# Fitting an antibody Fv to a mixed surface on TsaE

A surface that interleaves hydrophobic side chains with charged ones poses a chemical problem: a binder must cover the former without stranding the latter away from water or a partner. Such a site is presented by the tRNA threonylcarbamoyladenosine biosynthesis protein TsaE from Alkalispirochaeta. All structures here are modelled, and every effect comes from comparing predicted interfaces rather than from measurement.

Target sequence: MIITLQGDLGAGKSVFARALGRALGVEEPMPSPTFSLVHEYQGRLPLLHIDLYRLSGEDEFDLLGLEEAMEGAATLVEWPERAPRLLEEAAVRVTITIASQAPHPHDQIRTITIE

Starting Fv: VH: EVKLVESGGGLVKPGGSLKLSCAASGFSFKYDSMSWVRQSPEKRLEWVAEVYPNGGITYYPDTVTGRFTISRDNAKNILYLEMSSLRSEDTAMYYCTRWGRDDDSGYLFNYWGQGTLVTVSA VL: DILLTQSPASLSASVGETVTITCRASENIYSLFAWYQQKQGKSPQLLVYNENDLAEGVPSRFSGSGSDTQFSLKINTLQPEDFGTYYCQHFSISTSTFGGGTKLEIK

A model of the two together, with the target as the first chain:
């Protein structure tokens, strides 16, 4: 099951990722995988947390060789725009945007769109 | 516990070749991107190679492109750096590095080995 | 290519002072940033990543800030163990660049 997560820096993607992990029984911190690319967790089922920001395109995603690991796992993909076929294959597409211009970041309203 | 141990450094003449190894333990090597970073005698740090999971994607700066090759053996948990056409400016301490989650805390951490010294001298 | 200009190149300060080290990128691009401390004879150690996420075990007297092209590392209430060399690193698609370093001497 592929879940894509779109949103700018600071939009709340890490909060969403942690909430998803907790719903699957992952108790560990879920730091952003932007630097490391891929994090593995074990909840009620395997969870892959992937960030594609540093990839140049879809061909590079294919070369990561994650197909076997993704079988039977929930796969959360940040920056899915780097691999557009993932958006077509996703069971769930999540988009988080900042909907208000509050002066303090914690007071900003976010819109979460789930498709 | 994550450990990264570099080896294979030494003295080599200009134009020569050398192959560095980084033995990795304490984590799933298969899904990590891995890098080589060097530190010159002047203490400048330079990233010189990165390999993504599966080994199919590699990156190099212009300073070493065509001369250095990074590779990984996921079965043995070893990262390699093959260096050819070595120059005096390649003299440096070579570190392998990794970003990943710490085994105990689960928080993000950046691991470095102790380094292996490469000296290119006539 | 992205250049990181780190300043100052060296800095002397007394225990208890507050210091700021700055790193400036040559272009305004998507910003992934890290700060490292290196003590004599040791490999670099991560201090701060992203804008202001402290690595595990790093004292709260360290903090990062900045956006776009300028990033700073601030050390409040300098301690004797804080001397060493500090580096910034920027990450982008397919590349990574380090700043030139700042030697911090405590006097």
């Amino acid at each position: 099951m592929i879940i894509t997560l779109q949103g700018d820096l600071g939009a709340g993607k890490s909060v969403f990722a942690r909430a998803l992990g907790r719903a699957l029984g992952v108790e560990e911190p879920m730091p952003s995988p932007t630097f490391s690319l891929v994090h593995e967790y074990q909840g009620r089922l395997p969870l892959l947390h992937i960030d594609l920001y540093r990839l140049s395109g879809e061909d590079e995603f294919d070369l990561l060789g994650l197909e076997e690991a993704m079988e039977g796992a929930a796969t959360l993909v940040e920056w899915p725009e780097r691999a557009p076929r993932l958006l077509e294959e996703a069971a769930v597409r999540v988009t988080i945007t900042i909907a208000s211009q509050a002066p303090h970041p914690h007071d900003q309203i976010r819109t979460i769109t789930i498709e | 516990e994550v450990k990264l141990v570099e080896s294979g450094g030494g003295l080599v003449k200009p134009g020569g070749s050398l192959k560095l190894s980084c033995a990795a333990s304490g984590f799933s090597f298969k899904y990590d991107s891995m890098s080589w970073v060097r530190q010159s005698p002047e203490k400048r740090l330079e990233w010189v190679a990165e390999v993504y999971p599966n080994g199919g994607i590699t990156y190099y700066p212009d300073t070493v492109t065509g001369r250095f090759t990074i590779s990984r053996d996921n079965a043995k948990n070893i990262l390699y750096l093959e260096m050819s056409s070595l120059r005096s400016e390649d003299t440096a301490m070579y570190y392998c590095t990794r970003w990943g989650r710490d085994d105990d805390s689960g928080y993000l951490f950046n691991y470095w080995g102790q380094g292996t010294l490469v000296t290119v001298s006539a | 290519d992205i250049l990181l200009t780190q300043s100052p190149a060296s800095l002397s300060a007394s225990v208890g002072e507050t210091v700021t080290i700055t790193c400036r990128a040559s272009e305004n691009i998507y910003s992934l940033f890290a700060w490292y401390q290196q003590k004599q004879g040791k490999s670099p150690q991560l201090l701060v990543y992203n804008e202001n996420d402290l690595a595990e075990g790093v004292p709260s007297r360290f903090s990062g800030s900045g956006s776009d092209t300028q990033f700073s590392l601030k050390i409040n209430t300098l301690q004797p163990e804080d001397f060493g060399t500090y580096y910034c690193q920027h990450f982008s698609i397919s590349t990574s660049t380090f700043g030139g370093g700042t030697k911090l001497e405590i006097k």

Numbering is sequential along each chain, and binder residues are marked VH or VL. Each trial modifies the parent, the best design up to that point.

## VL Leu32Ile + Ser92Lys

VL Leu32, in CDR-L1, rests against target Thr34, Phe35, Tyr53 and Arg54, while VL Ser92, in CDR-L3, only grazes Arg54. The pair of substitutions is predicted to leave binding essentially unchanged, and the parent stands. VL Ile32 keeps all but the Arg54 contact, VL Lys92 finds no steady partner, and VL Tyr30 loses target Leu9. These contacts appear to matter little.

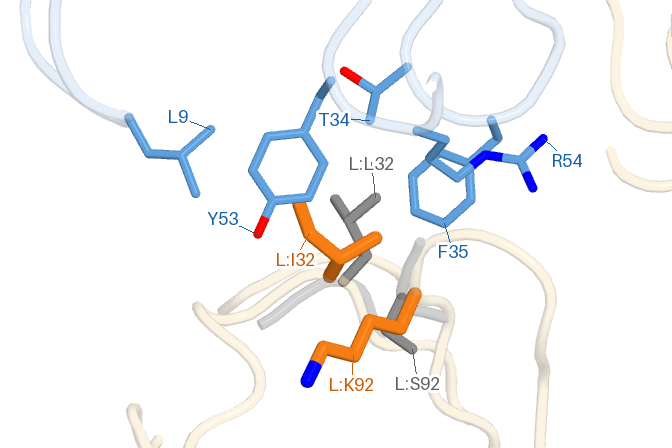
VL Leu32Ile + Ser92Lys near target Leu9, Thr34, Phe35, Tyr53 and Arg54, with old side chains gray, new ones orange and target residues blue. In every panel, a dashed line is a polar contact in that particular model; the text counts only contacts that most of the models share.

## VH Tyr52Leu + VL Leu32Val

VH Tyr52, in CDR-H2, touches target Leu37, Leu55 and Leu64 and hydrogen-bonds to the Arg54 backbone; VL Leu32 sits as before. Together the substitutions are predicted to stabilize the complex, and both are carried forward. VH Leu52 retains Leu37 and Leu64, VL Val32 releases only Arg54, and VL Ser94 gains a backbone-to-backbone hydrogen bond with Arg54. Smaller side chains may let that target loop settle against CDR-L3, although neither substitution can be credited alone.

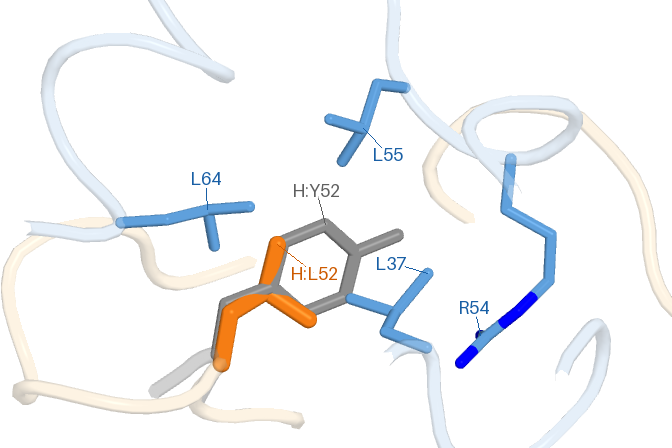
VH Tyr52Leu with target Leu37, Arg54, Leu55 and Leu64.

## VH Pro53Phe

VH Pro53 makes only glancing contact with target Leu37 and Leu64. Phenylalanine here is predicted to strengthen binding, giving a new parent. Its ring lies against target Val38, Leu64 and Leu66, probably covering a hydrophobic patch beyond proline's reach. VL Tyr30 also gains a hydrogen bond to target Trp79, while VH Leu52 loses target Leu64 and VH Trp99 loses target Ser36.

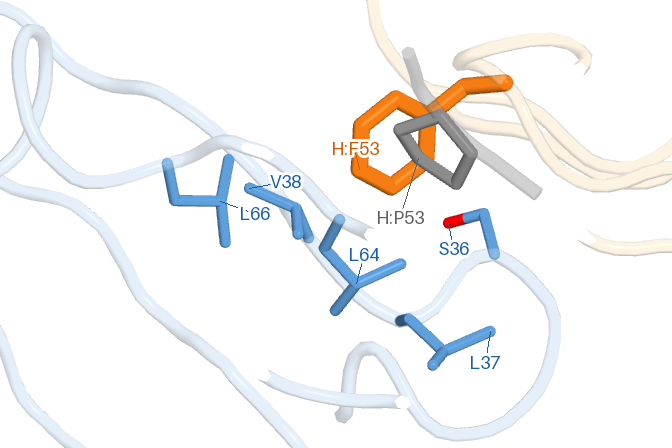
VH Pro53Phe with target Ser36, Leu37, Val38, Leu64 and Leu66.

## VH Glu50Lys + VL Tyr30Leu

VH Glu50 forms a salt bridge with target Arg54. VL Tyr30 contacts target Leu9, Tyr53 and Trp79, hydrogen-bonding to the last. The variant is predicted to destabilize the complex severely and is dropped. No reliable placement of the Fv emerges. Charge reversal beside Arg54 is a plausible cause, but so is loss of the aromatic ring.

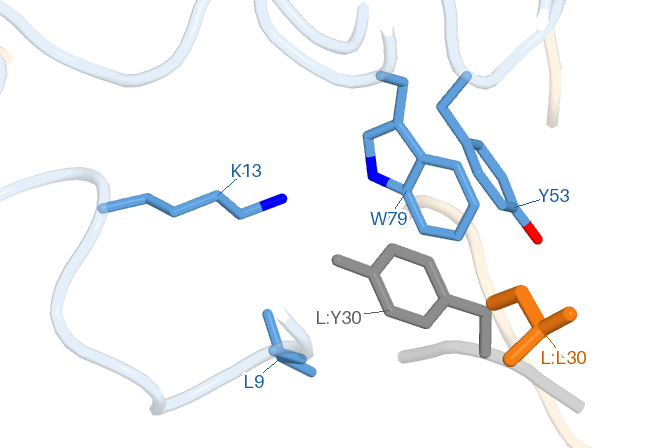
VL Tyr30Leu, superposed on the parent's pose, with target Leu9, Lys13, Tyr53 and Trp79.

## VH Arg101Asn + VL Tyr30Leu

VH Arg101, in CDR-H3, lies along target His39 and Tyr41 and hydrogen-bonds to the Glu40 backbone. Its replacement, paired with the same VL Tyr30 substitution, is predicted to weaken binding greatly, so the parent remains. The Fv docks differently: VH Asn101 hydrogen-bonds to target Ser32 and Thr34, and VL Leu30 brushes Leu55, Ser56 and Arg82. Both original sets of contacts disappear, leaving their contributions unresolved.

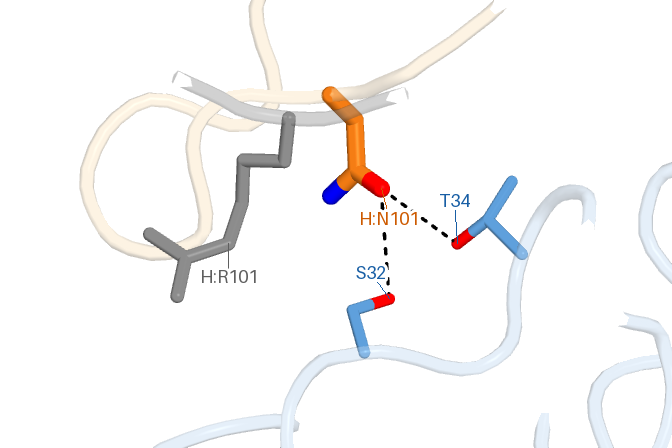
VH Arg101Asn with target Ser32 and Thr34, the parent superposed on the new pose.

## VH Arg101Met

This trial alters only VH Arg101, the partner of target His39, Glu40 and Tyr41. A large destabilization is predicted, and methionine is not kept. In a changed pose it merely skims target Leu9, Ser14, Ser32, Thr34 and Phe35. Methionine is long but lacks a charged, hydrogen-bonding tip, which suggests that length alone is insufficient.

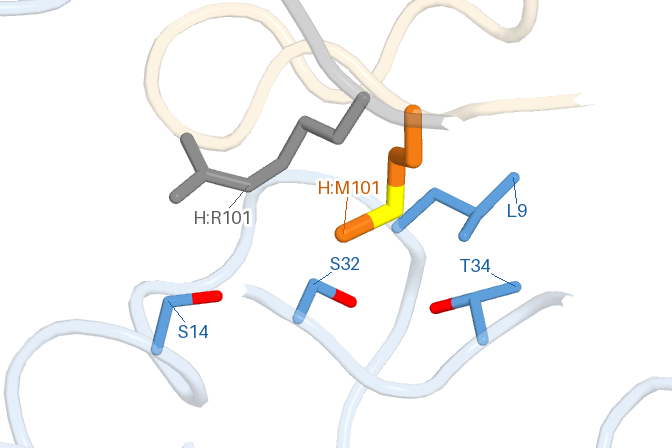
VH Arg101Met with target Leu9, Ser14, Ser32 and Thr34, the parent superposed on the new pose.

## VH Asp32Ser + Asn54Arg

VH Asp32, in CDR-H1, lightly touches target Ser36, and VH Asn54 hydrogen-bonds to the backbone of target Leu63. The combination is predicted to weaken binding sharply and is discarded. The pose shifts, leaving VH Ser32 without steady contact and VH Arg54 in a salt bridge with target Glu40. That ion pair apparently cannot replace the original fit, though either substitution could be responsible.

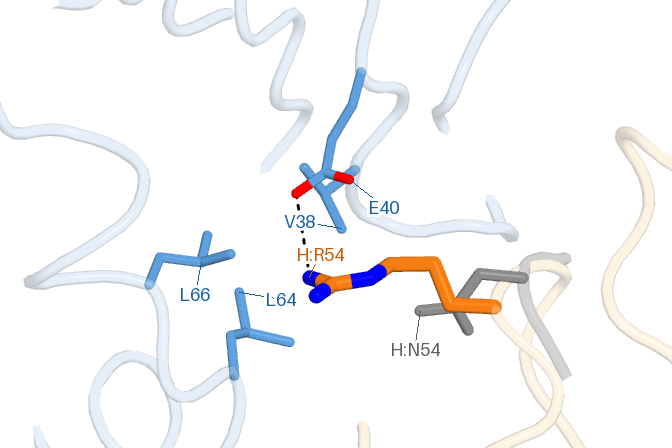
VH Asn54Arg with target Val38, Glu40, Leu64 and Leu66, the parent superposed on the new pose.

## VH Phe53Ile + Tyr59Phe

VH Phe53 covers target Val38, Leu64 and Leu66, while VH Tyr59 leans on target Glu60 and hydrogen-bonds to it. Changing both is predicted to destabilize the complex greatly; the parent is retained. In the altered pose, VH Ile53 meets target His39 and VH Phe59 meets target Leu63. Losing the broad ring, the hydrogen-bond donor, or both may explain the result.

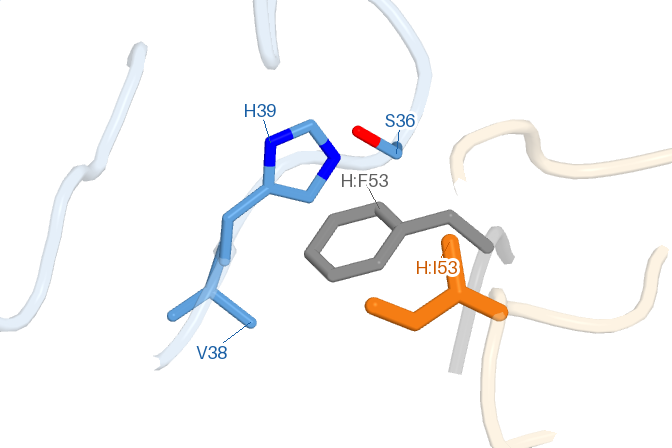
VH Phe53Ile with target Ser36, Val38 and His39, the parent superposed on the new pose.

## VH Arg101Gly

Glycine removes the side chain with which VH Arg101 reaches target His39, Glu40 and Tyr41. Predicted binding is far weaker, and the substitution is rejected. The Fv again moves, with VH Gly101 just brushing target Ser32 and Phe35. The missing side chain probably helped anchor the pose, and added loop flexibility may also cost.

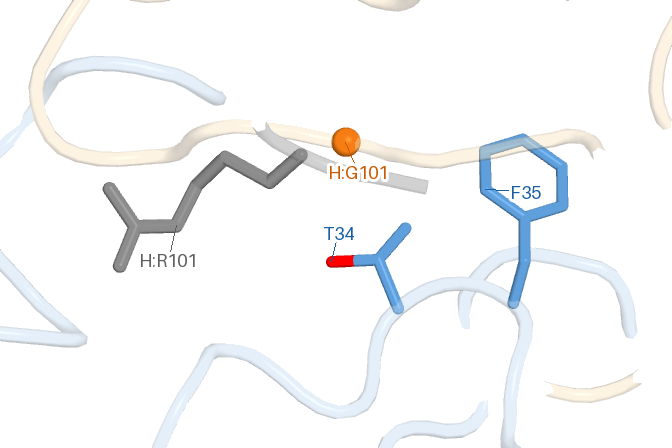
VH Arg101Gly with target Thr34 and Phe35, the parent superposed on the new pose.

## VH Glu50Asp + Tyr59Arg

VH Glu50 pairs with target Arg54, and VH Tyr59 with target Glu60. These substitutions are predicted to destabilize the complex severely, and neither is kept. The model settles on no dependable pose. Aspartate may be too short for the salt bridge, or the new arginine may repel target Arg54; the trial cannot distinguish these explanations.

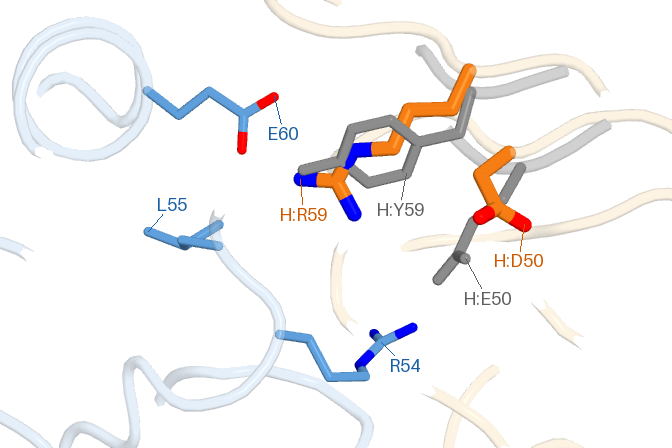
VH Glu50Asp + Tyr59Arg, superposed on the parent's pose, with target Arg54, Leu55 and Glu60.

## VH Leu52Arg

VH Leu52 rests on target Leu37. Arginine is predicted to weaken binding greatly, so leucine stays. VH Arg52 keeps Leu37, hydrogen-bonds to the target Arg54 backbone and forms a salt bridge with Glu60, but brings its charge close to that of Arg54. VL Ile93 gains contact with Arg54, whereas VL Ser94 loses its hydrogen bond there and VL Asn50 loses target Phe35. Repulsion and these losses likely outweigh the gains.

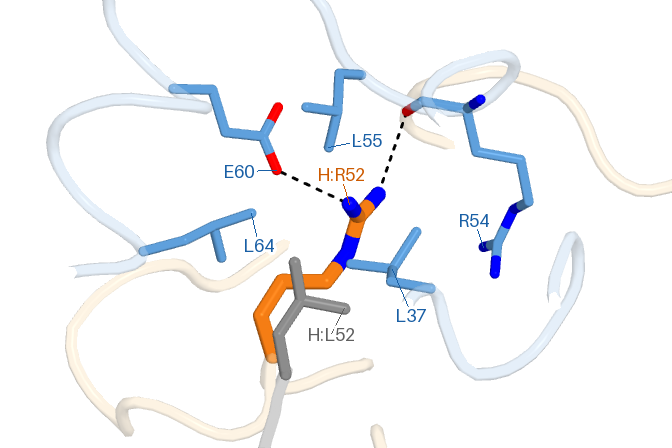
VH Leu52Arg with target Leu37, Arg54, Leu55, Glu60 and Leu64.

## VL Glu51Arg + Ser92Phe

VL Glu51, in CDR-L2, contacts target Leu9, and VL Ser92 grazes target Tyr53 and Arg54. The pair is predicted to destabilize the complex and is set aside. VL Arg51 has no steady contact, while VL Phe92 touches target Leu55 and Ser56 and makes a backbone hydrogen bond to Arg54. However, VL Tyr30 loses target Trp79 and VL Asn50 loses target Phe35, suggesting that the new contacts come at the expense of more useful ones.

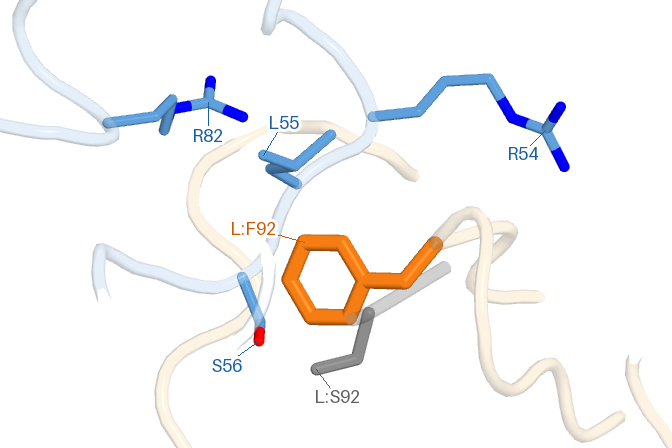
VL Ser92Phe with target Arg54, Leu55, Ser56 and Arg82, the parent superposed on the new pose.

## VH Arg101Lys + Tyr107Thr

VH Arg101 engages target His39, Glu40 and Tyr41, and VH Tyr107, also in CDR-H3, rests on target Pro29. The variant is predicted to strengthen binding and becomes the parent. VH Lys101 preserves the arginine's contacts, including the hydrogen bond to the Glu40 backbone, while VH Thr107 only brushes target Pro29 and Pro31. Unlike asparagine, methionine and glycine, lysine combines length with positive charge, probably explaining its acceptance. The contacts do not explain the gain itself, which could come from either substitution.

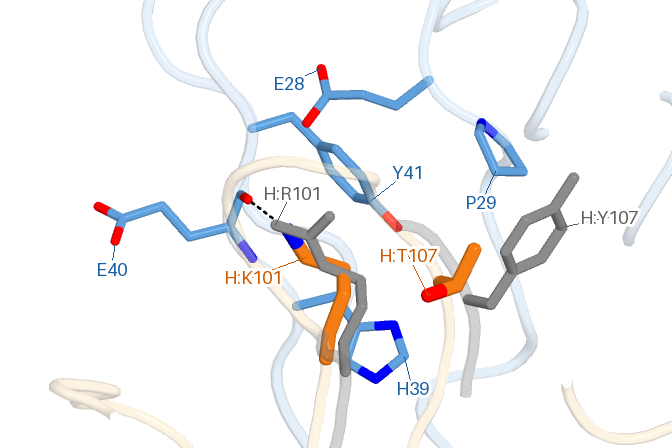
VH Arg101Lys + Tyr107Thr with target Glu28, Pro29, His39, Glu40 and Tyr41.

## VH Tyr59Trp

VH Tyr59 touches and hydrogen-bonds to target Glu60. Tryptophan is predicted to stabilize the complex and is adopted. It keeps both interactions and extends onto target Arg54 and Leu55, while VH Ser33 gains contact with target Ser36. The indole likely succeeds by adding surface while remaining an uncharged donor, a combination that phenylalanine and arginine lack.

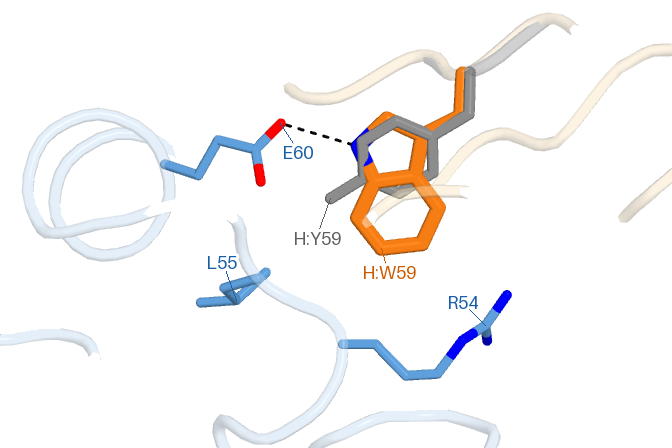
VH Tyr59Trp with target Arg54, Leu55 and Glu60.

## The resulting design

The best design carries VH Tyr52Leu + Pro53Phe + Tyr59Trp + Arg101Lys + Tyr107Thr and VL Leu32Val. Its interface is confidently modelled, and it is predicted to bind far more strongly than the starting Fv.

Final Fv: VH: EVKLVESGGGLVKPGGSLKLSCAASGFSFKYDSMSWVRQSPEKRLEWVAEVLFNGGITWYPDTVTGRFTISRDNAKNILYLEMSSLRSEDTAMYYCTRWGKDDDSGTLFNYWGQGTLVTVSA VL: DILLTQSPASLSASVGETVTITCRASENIYSVFAWYQQKQGKSPQLLVYNENDLAEGVPSRFSGSGSDTQFSLKINTLQPEDFGTYYCQHFSISTSTFGGGTKLEIK

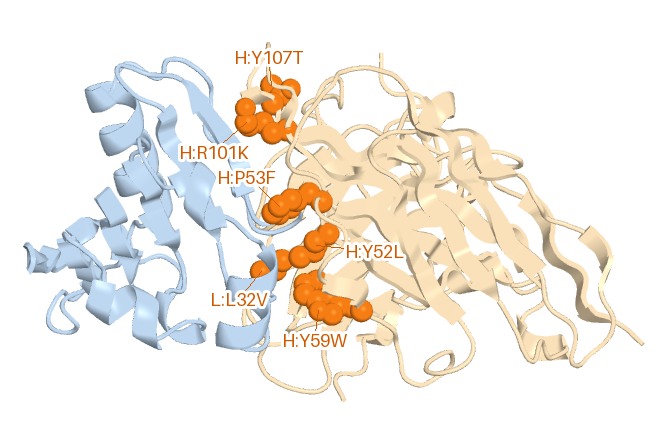
The final complex, with the target pale blue, the binder pale orange and side chains that differ from the start shown as orange spheres.

## What the target asks of a binder

The predictions favor an aromatic ring at VH 53 over target Val38, Leu64 and Leu66, and a large aromatic donor at VH 59 beside target Glu60. VH 101 needs a long cation, which bonds to the target Glu40 backbone and, in the final model, pairs with Glu28. Compact hydrophobic residues suit VH 52 and VL 32. Target Phe35 is enclosed by VH Trp99 and Leu108 and VL Val32, Tyr49, Asn50 and Phe91, of which only VL 32 is varied here.

VH Glu50, VH Asn54 and VL Tyr30 appear worth keeping, although each is changed only alongside another residue. The models disfavor added positive charge near target Arg54, uncharged residues at VH 101, and new contacts gained by displacing the established pose.